A lone arginine stands out on the helical patch we are aiming at, the only positive charge among alanines, serines and larger hydrophobic side chains. The patch belongs to 4-hydroxy-3-methylbut-2-en-1-yl diphosphate synthase from Nitrososphaerota (the sequence may be just one domain), and the binder is a nanobody.

Target: MDPRVKKAVAAKIDEAISNADEVYRIQSKLGIAGGADFAFGIAIGRIYNSFHYQTRRILGRNATAAEFSEFLSLLSSRTPEIRRAFSK

Starting nanobody: QVQLQESGGGLVQAGGSLRLSCAASGSFFSILVSGWYRQAPGKQRELVAHSDIFGNTDYADSVKGRFTISRDNAKNTVYLQMNSLKPEDTAVYYCNAHALGRGGYIPQYWGQGTQVTVSS

Here is the predicted structure of the unmutated complex.
């Protein structure tokens, strides 16, 4: 994974952790009863979209399978941290 | 929660072919990326090939043109067709997968490995 893409994705993960309450507010306003799992899913979706967006913006192309594998490894290593932000 | 079962390894003469299979079973929604890694005695494990749900494939330079990764999503199985095998392809071959599980969790799984031995 390009170091610039990796840095942007890491920052998005940090943002998702820091702003967990914002996701809960959205879920509440929409009347969605999915609990912490739904909110976590929103956070993962934002991080996933950021990976593709940053790859296209920085590299001018779609991610390779190897880059996607590395992204999934990064996401997996940070998942306990992200889950804790939504399981309070 | 996910088990990866490898098959198709064995002994083959140089110039021969083998087809490795890796079937995923257990509790998951989707396999996002599958791949093959190999480790020869005294060497570090190295990537051989990746395949993702978007149809992208990647290969190590040492196997390009000789190996082909493919997937059968209905069977949750990934294949590695190995042609024009060389003695330097001798290694334990490991299946690897990133699987989408419950709650948006995406863990990585490894198979036990299958031995490929290429005799000269």
């Amino acid at each position: 994974m390009d170091p610039r893409v990796k840095k942007a994705v890491a920052a998005k993960i940090d943002e998702a952790i820091s702003n967990a309450d914002e996701v809960y507010r959205i879920q509440s306003k929409l009347g969605i009863a999915g609990g912490a799992d739904f909110a976590f899913g929103i956070a993962i979706g934002r991080i996933y979209n950021s990976f593709h967006y940053q790859t296209r913006r920085i590299l001018g192309r779609n991610a390779t399978a190897a880059e996607f594998s590395e992204f999934l490894s990064l996401l997996s290593s940070r998942t306990p941290e992200i889950r804790r932000a939504f399981s309070k | 929660q996910v088990q990866l079962q490898e098959s198709g390894g064995g002994l083959v003469q140089a110039g021969g072919s083998l087809r490795l299979s890796c079937a995923a079973s257990g509790s998951f929604f989707s396999i996002l990326v599958s791949g093959w890694y190999r480790q020869a005695p005294g060497k570090q494990r190295e990537l051989v090939a990746h395949s993702d749900i978007f149809g992208n494939t990647d290969y190590a330079d040492s196997v390009k043109g000789r190996f082909t990764i493919s997937r059968d999503n209905a069977k949750n199985t990934v294949y590695l067709q190995m042609n024009s095998l060389k003695p330097e392809d001798t290694a334990v071959y490991y299946c690897n997968a990133h699987a989408l599980g419950r709650g948006g969790y995406i863990p990585q799984y490894w198979g036990q490995g299958t031995q490929v031995t290429v005799s000269s």

Nothing here is measured in a lab: every structure is computed, and so is every outcome. Residues are numbered sequentially along each chain, not by an antibody scheme. Each candidate makes one or more swaps in the parent sequence, the best design so far, and is compared with it.

## Aspartate to leucine in CDR2

Tighter or looser binding after D58L?

Prediction: Looser. The binder's D58 hydrogen-bonds to the backbone of target A65 and A66, at the start of a helix, where exposed amide groups welcome an acceptor. Leucine cannot make those bonds, which may be why the variant finds no reliable pose. D58 stays.

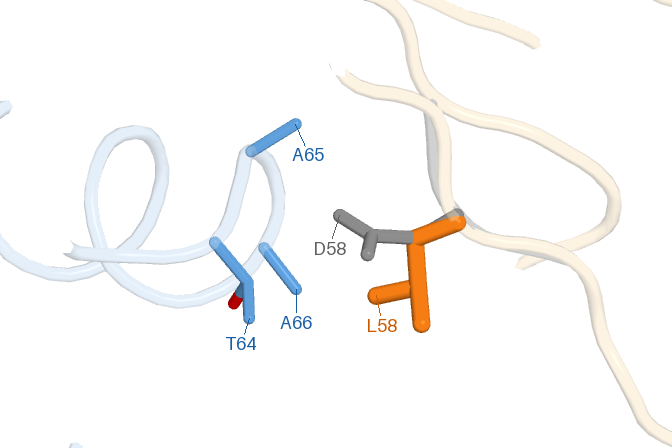
D58L laid onto the parent's pose near T64, A65 and A66, with the old side chain gray, the new one orange and target residues blue. The close-ups each come from a single predicted structure, whose polar contacts are dashed; some don't hold up in repeat predictions, and the text doesn't count them.

## Aspartate to alanine in CDR2

What verdict would you give D52A for binding the target?

Prediction: Unfavourable; binding goes down. The binder's D52 rests against target A65, and with alanine the complex becomes uncertain. That modest contact hardly explains the drop, though the aspartate might also help shape its loop. D52 stays.

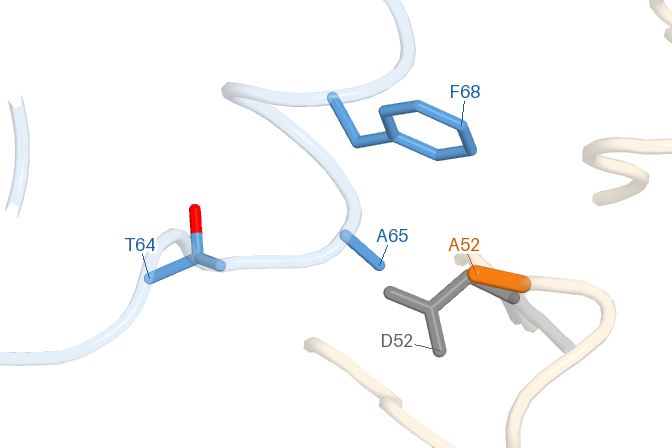
D52A beside target T64, A65 and F68.

## A hydroxyl at position 54

Should I prioritize F54Y when choosing which binders to make?

Prediction: No, deprioritize it; binding falls. The binder's F54 lies against target F68, ring on ring. Tyrosine adds only a hydroxyl, yet no convincing pose emerges. Perhaps that group fits poorly here, but the contacts cannot tell us. The swap is dropped.

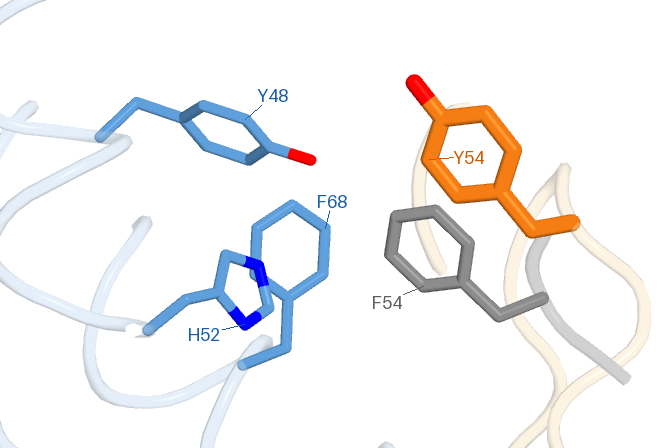
F54Y with target Y48, H52 and F68.

## Histidine to valine in CDR2

Is H50V predicted to strengthen or weaken binding to the target?

Prediction: It should strengthen it. The binder's H50 touches target A65, A66 and S69, while valine keeps only the two alanines. A compact nonpolar side chain probably suits their methyl groups better than a polar ring does. H50V joins the parent sequence.

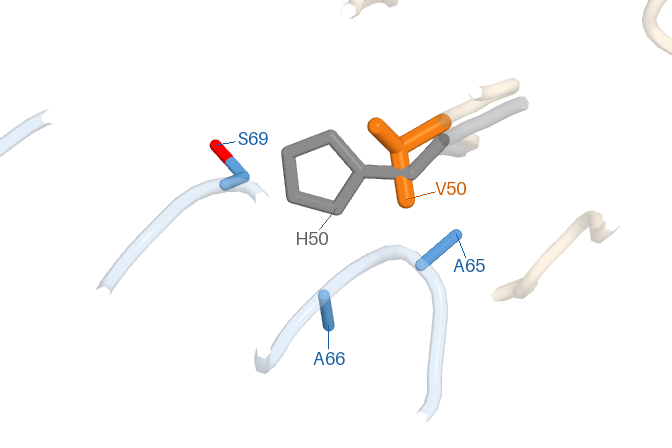
H50V facing target A65, A66 and S69.

## Swaps across CDR2 and CDR3

Tighter or looser after I53F/F54H/H98I/G103R?

Prediction: Tighter. In CDR2, position 53 gains a steady contact, with its new phenylalanine on target F68, while position 54 lets go of target Y48 and F68. In CDR3, I98 gives up the histidine's hydrogen bond to target S69 but still packs against L72 and S73.

The binder's R103 adds a salt bridge to target D37 and retains the glycine's backbone hydrogen bond to target R83, although the two positive charges now sit close together. Binder I106 also shifts from target L72 to L75. No single swap can take the credit, and all four carry forward.

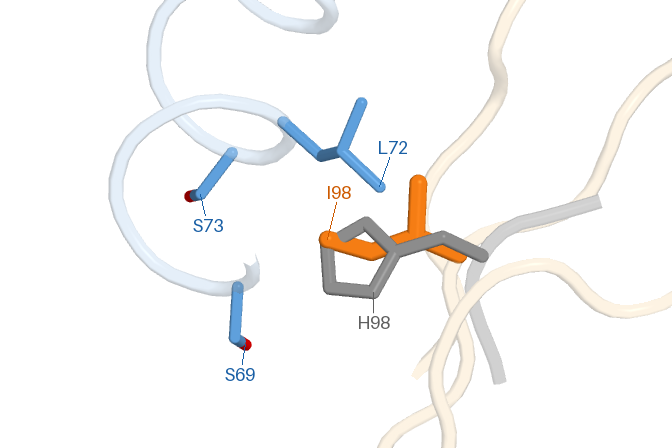
H98I against target S69, L72 and S73.

## Positions 50, 52, 57 and 107

What is the verdict on V50L/D52E/T57V/P107S?

Prediction: Very unfavourable; binding drops sharply. In the parent, binder V50 covers target A65 and A66, and D52 meets target F68. T57 and P107 only graze the target, at A65 and S76. The variant has no dependable pose. Longer side chains at 50 and 52 could crowd the helix, but the blame cannot be divided. None is kept.

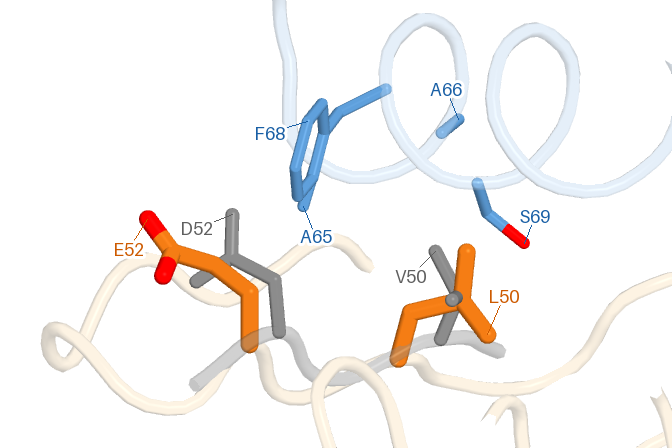
V50L and D52E near target A65, A66, F68 and S69.

## Positions 56 and 104 to 106

Should I prioritize N56P/G104A/Y105S/I106L?

Prediction: No; binding falls a long way. The binder's N56 and G104 barely reach the target, but Y105 leans on target R83, and I106 packs against target L75 while its backbone hydrogen-bonds to S76. After the swaps, the docking is unresolved. Lost CDR3 packing or a proline bending CDR2 could be responsible. The parent sequence stands.

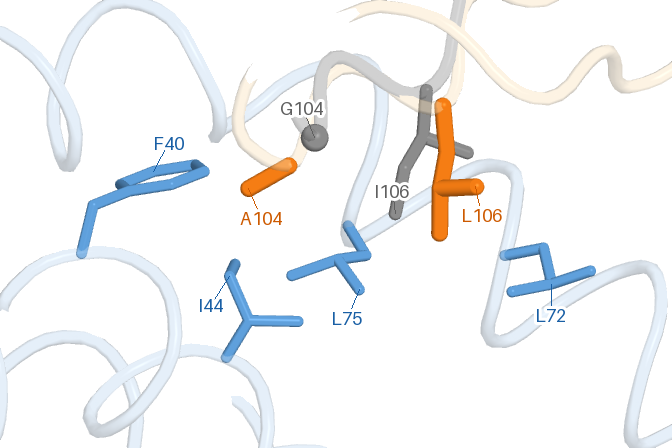
I106L and G104A laid onto the parent's pose, with target F40, I44, L72 and L75.

## Proline at position 105

Does Y105P strengthen or weaken predicted binding?

Prediction: It weakens it. The binder's tyrosine lies against target R83, whereas proline makes no lasting contact. Binder R103 also loses its backbone hydrogen bond to R83, and D58 its packing on target A65. Proline probably both removes a partner for the arginine and reshapes the loop. It is not kept.

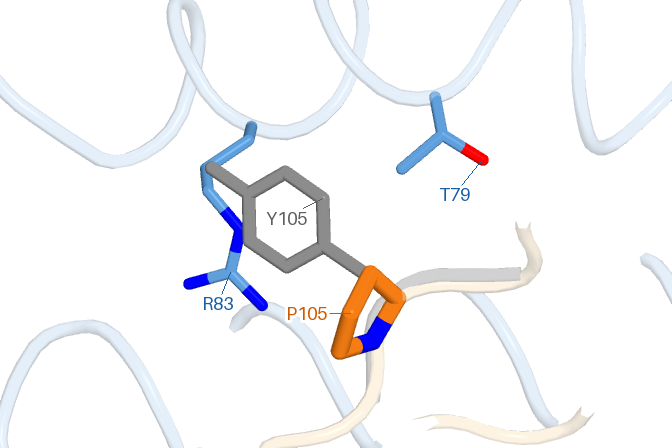
Y105P near target T79 and R83.

## Leucine to valine in CDR1

Tighter or looser with L32V?

Prediction: Looser. The binder's L32 packs against target L72, but the shorter valine only brushes L72 and F68. Binder V33, D58 and I98 each lose a packing contact too. Leucine's reach seems to help seat this hydrophobic cluster, and L32 stays.

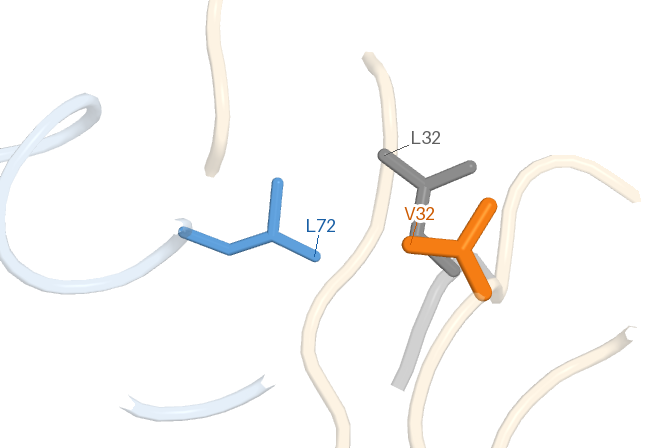
L32V opposite target L72.

## Swaps across CDR1 and CDR2

How would you judge V33R/V50T/F53Y/D58N?

Prediction: Strongly unfavourable for binding. All four positions are at the interface: binder V33 on target S69 and L72, V50 on A65 and A66, F53 on F68, and D58 hydrogen-bonded to T64 and the alanines' backbone. No credible pose survives. Making three nonpolar contacts more polar at once is a plausible cause, though no swap is isolated. All are discarded.

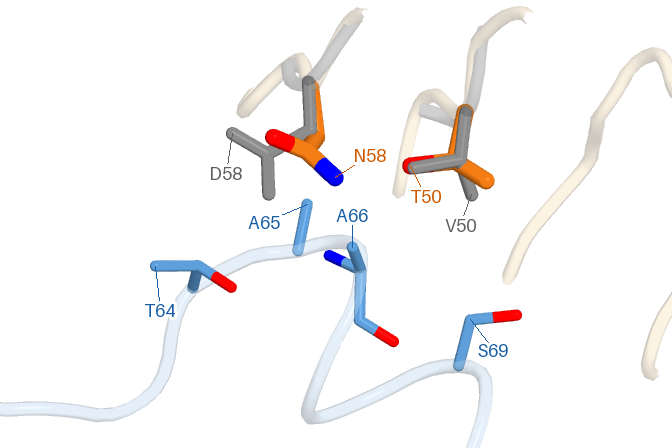
D58N and V50T laid onto the parent's pose by target T64, A65, A66 and S69.

## Arginine at position 58

Is D58R one to prioritize?

Prediction: No; binding falls steeply. The binder's aspartate hydrogen-bonds to target T64 and the backbone of A65 and A66, and with arginine the nanobody cannot be placed with confidence. A long, positive hydrogen-bond donor is likely a poor match for a helix start that already offers donors. D58 stays.

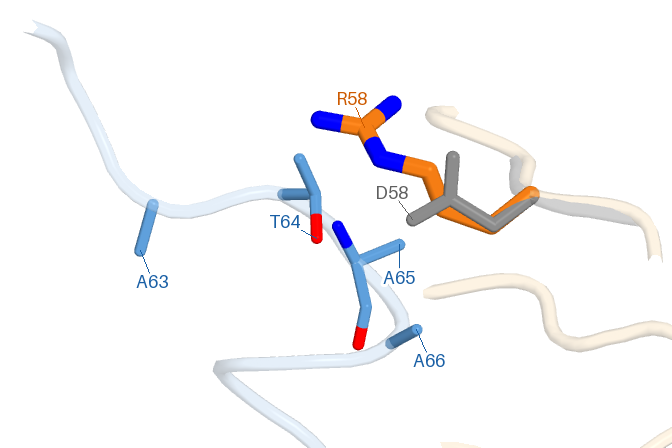
D58R laid onto the parent's pose beside target A63, T64, A65 and A66.

## Glycine to phenylalanine in CDR3

Is G104F expected to strengthen or weaken binding?

Prediction: Expected to strengthen it. The binder's G104 scarcely touches target F40 and R83, while phenylalanine settles onto F40 and G41. With no side chain, the target's glycine probably leaves room for a ring to lie beside F40. G104F enters the parent sequence.

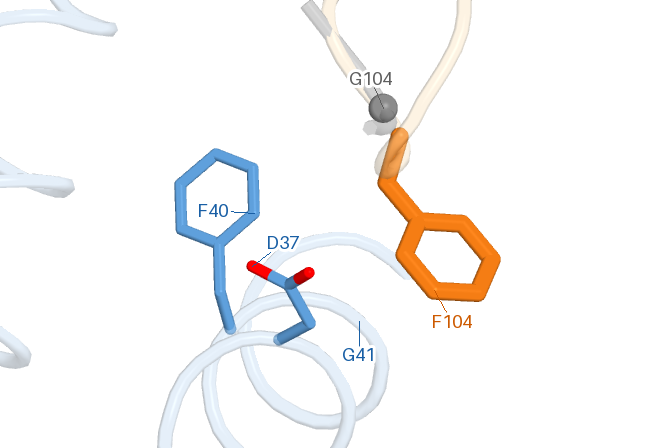
G104F with target D37, F40 and G41.

## Tyrosine at position 108

Does Q108Y make binding tighter or looser?

Prediction: Much looser. The binder's Q108 hydrogen-bonds to target S73, and tyrosine packs against target S76 instead. Binder I98 slides from target S73 to S69, and the framework residue L47 leaves target A66. The ring seems to cost a useful polar bond and nudge the whole fit. Q108 stays.

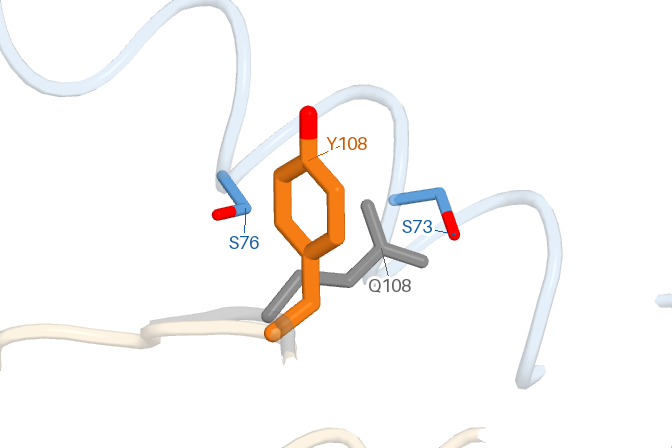
Q108Y near target S73 and S76.

## Asparagine at position 50

What verdict does V50N get?

Prediction: Very unfavourable; binding goes far down. Where the binder's valine packs against target A65 and A66, asparagine hardly touches them. Binder I98 and I106 gain contacts, but V33 and L47 lose some, and D58 drops its hydrogen bond to target T64. As with histidine, a polar group appears ill suited to the two alanines. V50 stays.

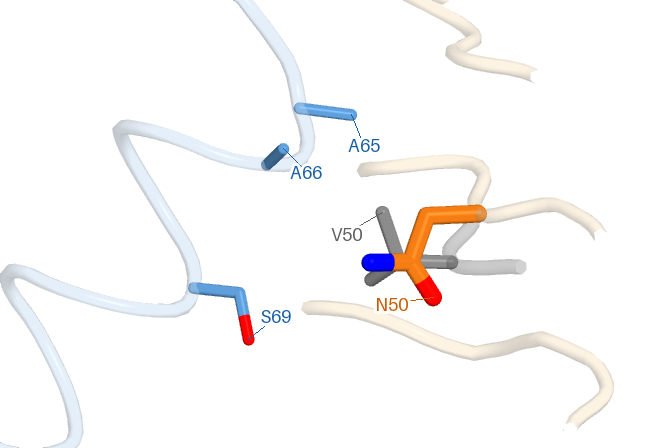
V50N facing target A65, A66 and S69.

## Glutamate at position 105

Should Y105E go on the priority list?

Prediction: Yes; binding rises. The binder's tyrosine simply packs against target R83, while glutamate forms a salt bridge with it. Binder F104 also gains contact with target D37. Pairing the charge likely drives the gain, and may ease repulsion between target R83 and binder R103. Y105E carries forward.

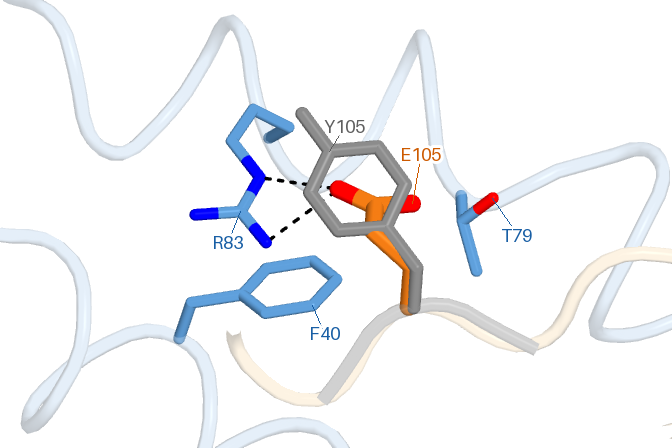
Y105E with target F40, T79 and R83.

## Valine to leucine in CDR1

Will V33L strengthen or weaken modelled binding?

Prediction: It weakens it. The binder's V33 sits on target S69 and L72, and leucine keeps both while adding F68. The contacts do not explain the decline, although the larger side chain may crowd a snug spot. V33 stays.

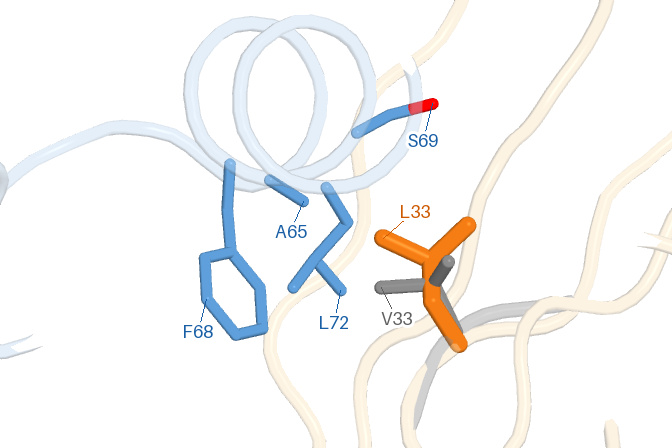
V33L among target A65, F68, S69 and L72.

## Threonine at position 58

Tighter or looser after D58T?

Prediction: Neither, really. The binder's threonine loses the hydrogen bond to target T64 and the packing on A65, but still bonds to the backbone of A65 and A66. Set beside leucine and arginine, this suggests that a short hydrogen-bonding side chain matters more than negative charge. The parent sequence keeps D58.

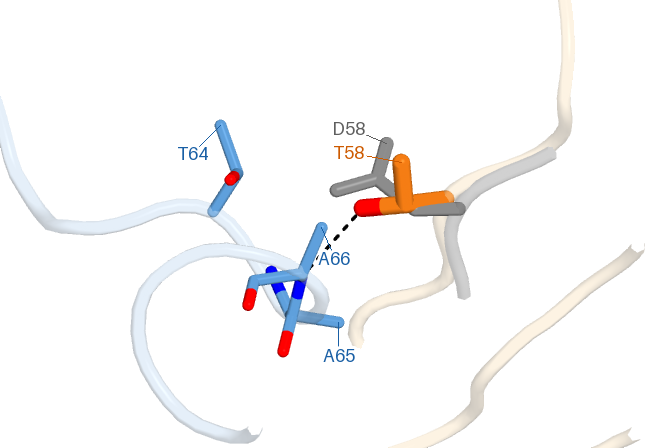
D58T beside target T64, A65 and A66.

## Histidine at position 107

What verdict would you give P107H?

Prediction: Unfavourable; binding goes down. Proline and histidine both merely skim target S76, so contacts offer no explanation. The binder's proline may help hold CDR3 in shape, and it stays.

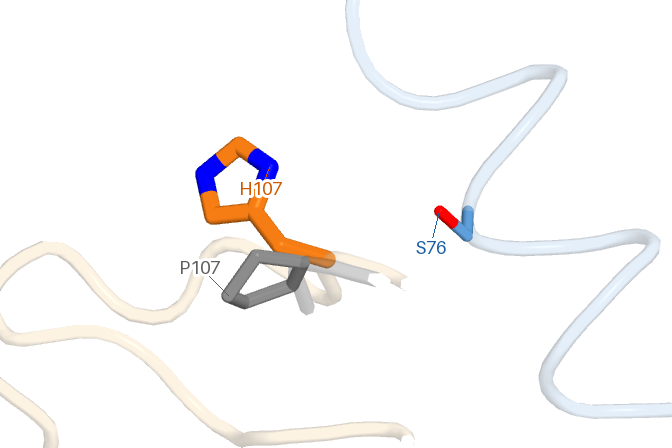
P107H near target S76.

## What this target wants

The best design carries H50V/I53F/F54H/H98I/G103R/G104F/Y105E. Its modelled interface is confident, and it is predicted to bind far better than the starting nanobody.

Final nanobody: QVQLQESGGGLVQAGGSLRLSCAASGSFFSILVSGWYRQAPGKQRELVAVSDFHGNTDYADSVKGRFTISRDNAKNTVYLQMNSLKPEDTAVYYCNAIALGRRFEIPQYWGQGTQVTVSS

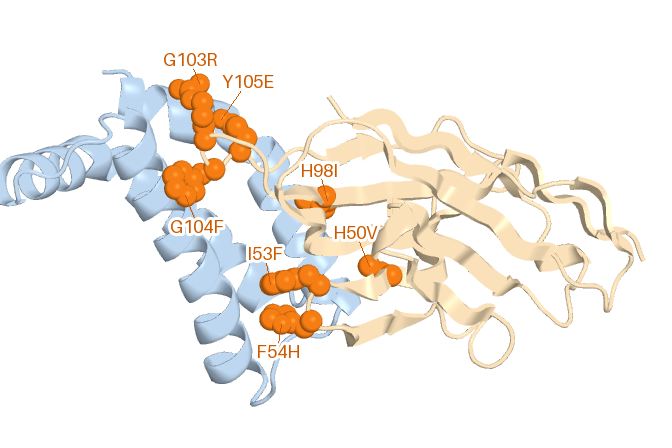
The whole final complex, with the target pale blue, the binder pale orange and the side chains that differ from the start as orange spheres.

At the helix start formed by target A65 and A66, the predictions favor a short hydrogen-bond acceptor at binder position 58, aspartate or threonine, and a compact nonpolar valine at 50. Along that helix they favor well-sized hydrophobic groups, with binder L32 and V33 on target L72, and they prefer binder D52 to alanine. Binder F53 on target F68 and I98 on L72 fit the hydrophobic pattern, though they arrived in a group.

In CDR3, the predictions favor phenylalanine at 104 over target F40 and G41, glutamate at 105 for target R83, and glutamine at 108 for target S73. Binder R103 pairs with target D37 and I106 lies on target L75 and S76, but neither is tested alone.

They argue against leucine or arginine at 58, polar side chains at 50, shrinking L32, enlarging V33, proline at 105, and aromatic rings in place of P107 or Q108.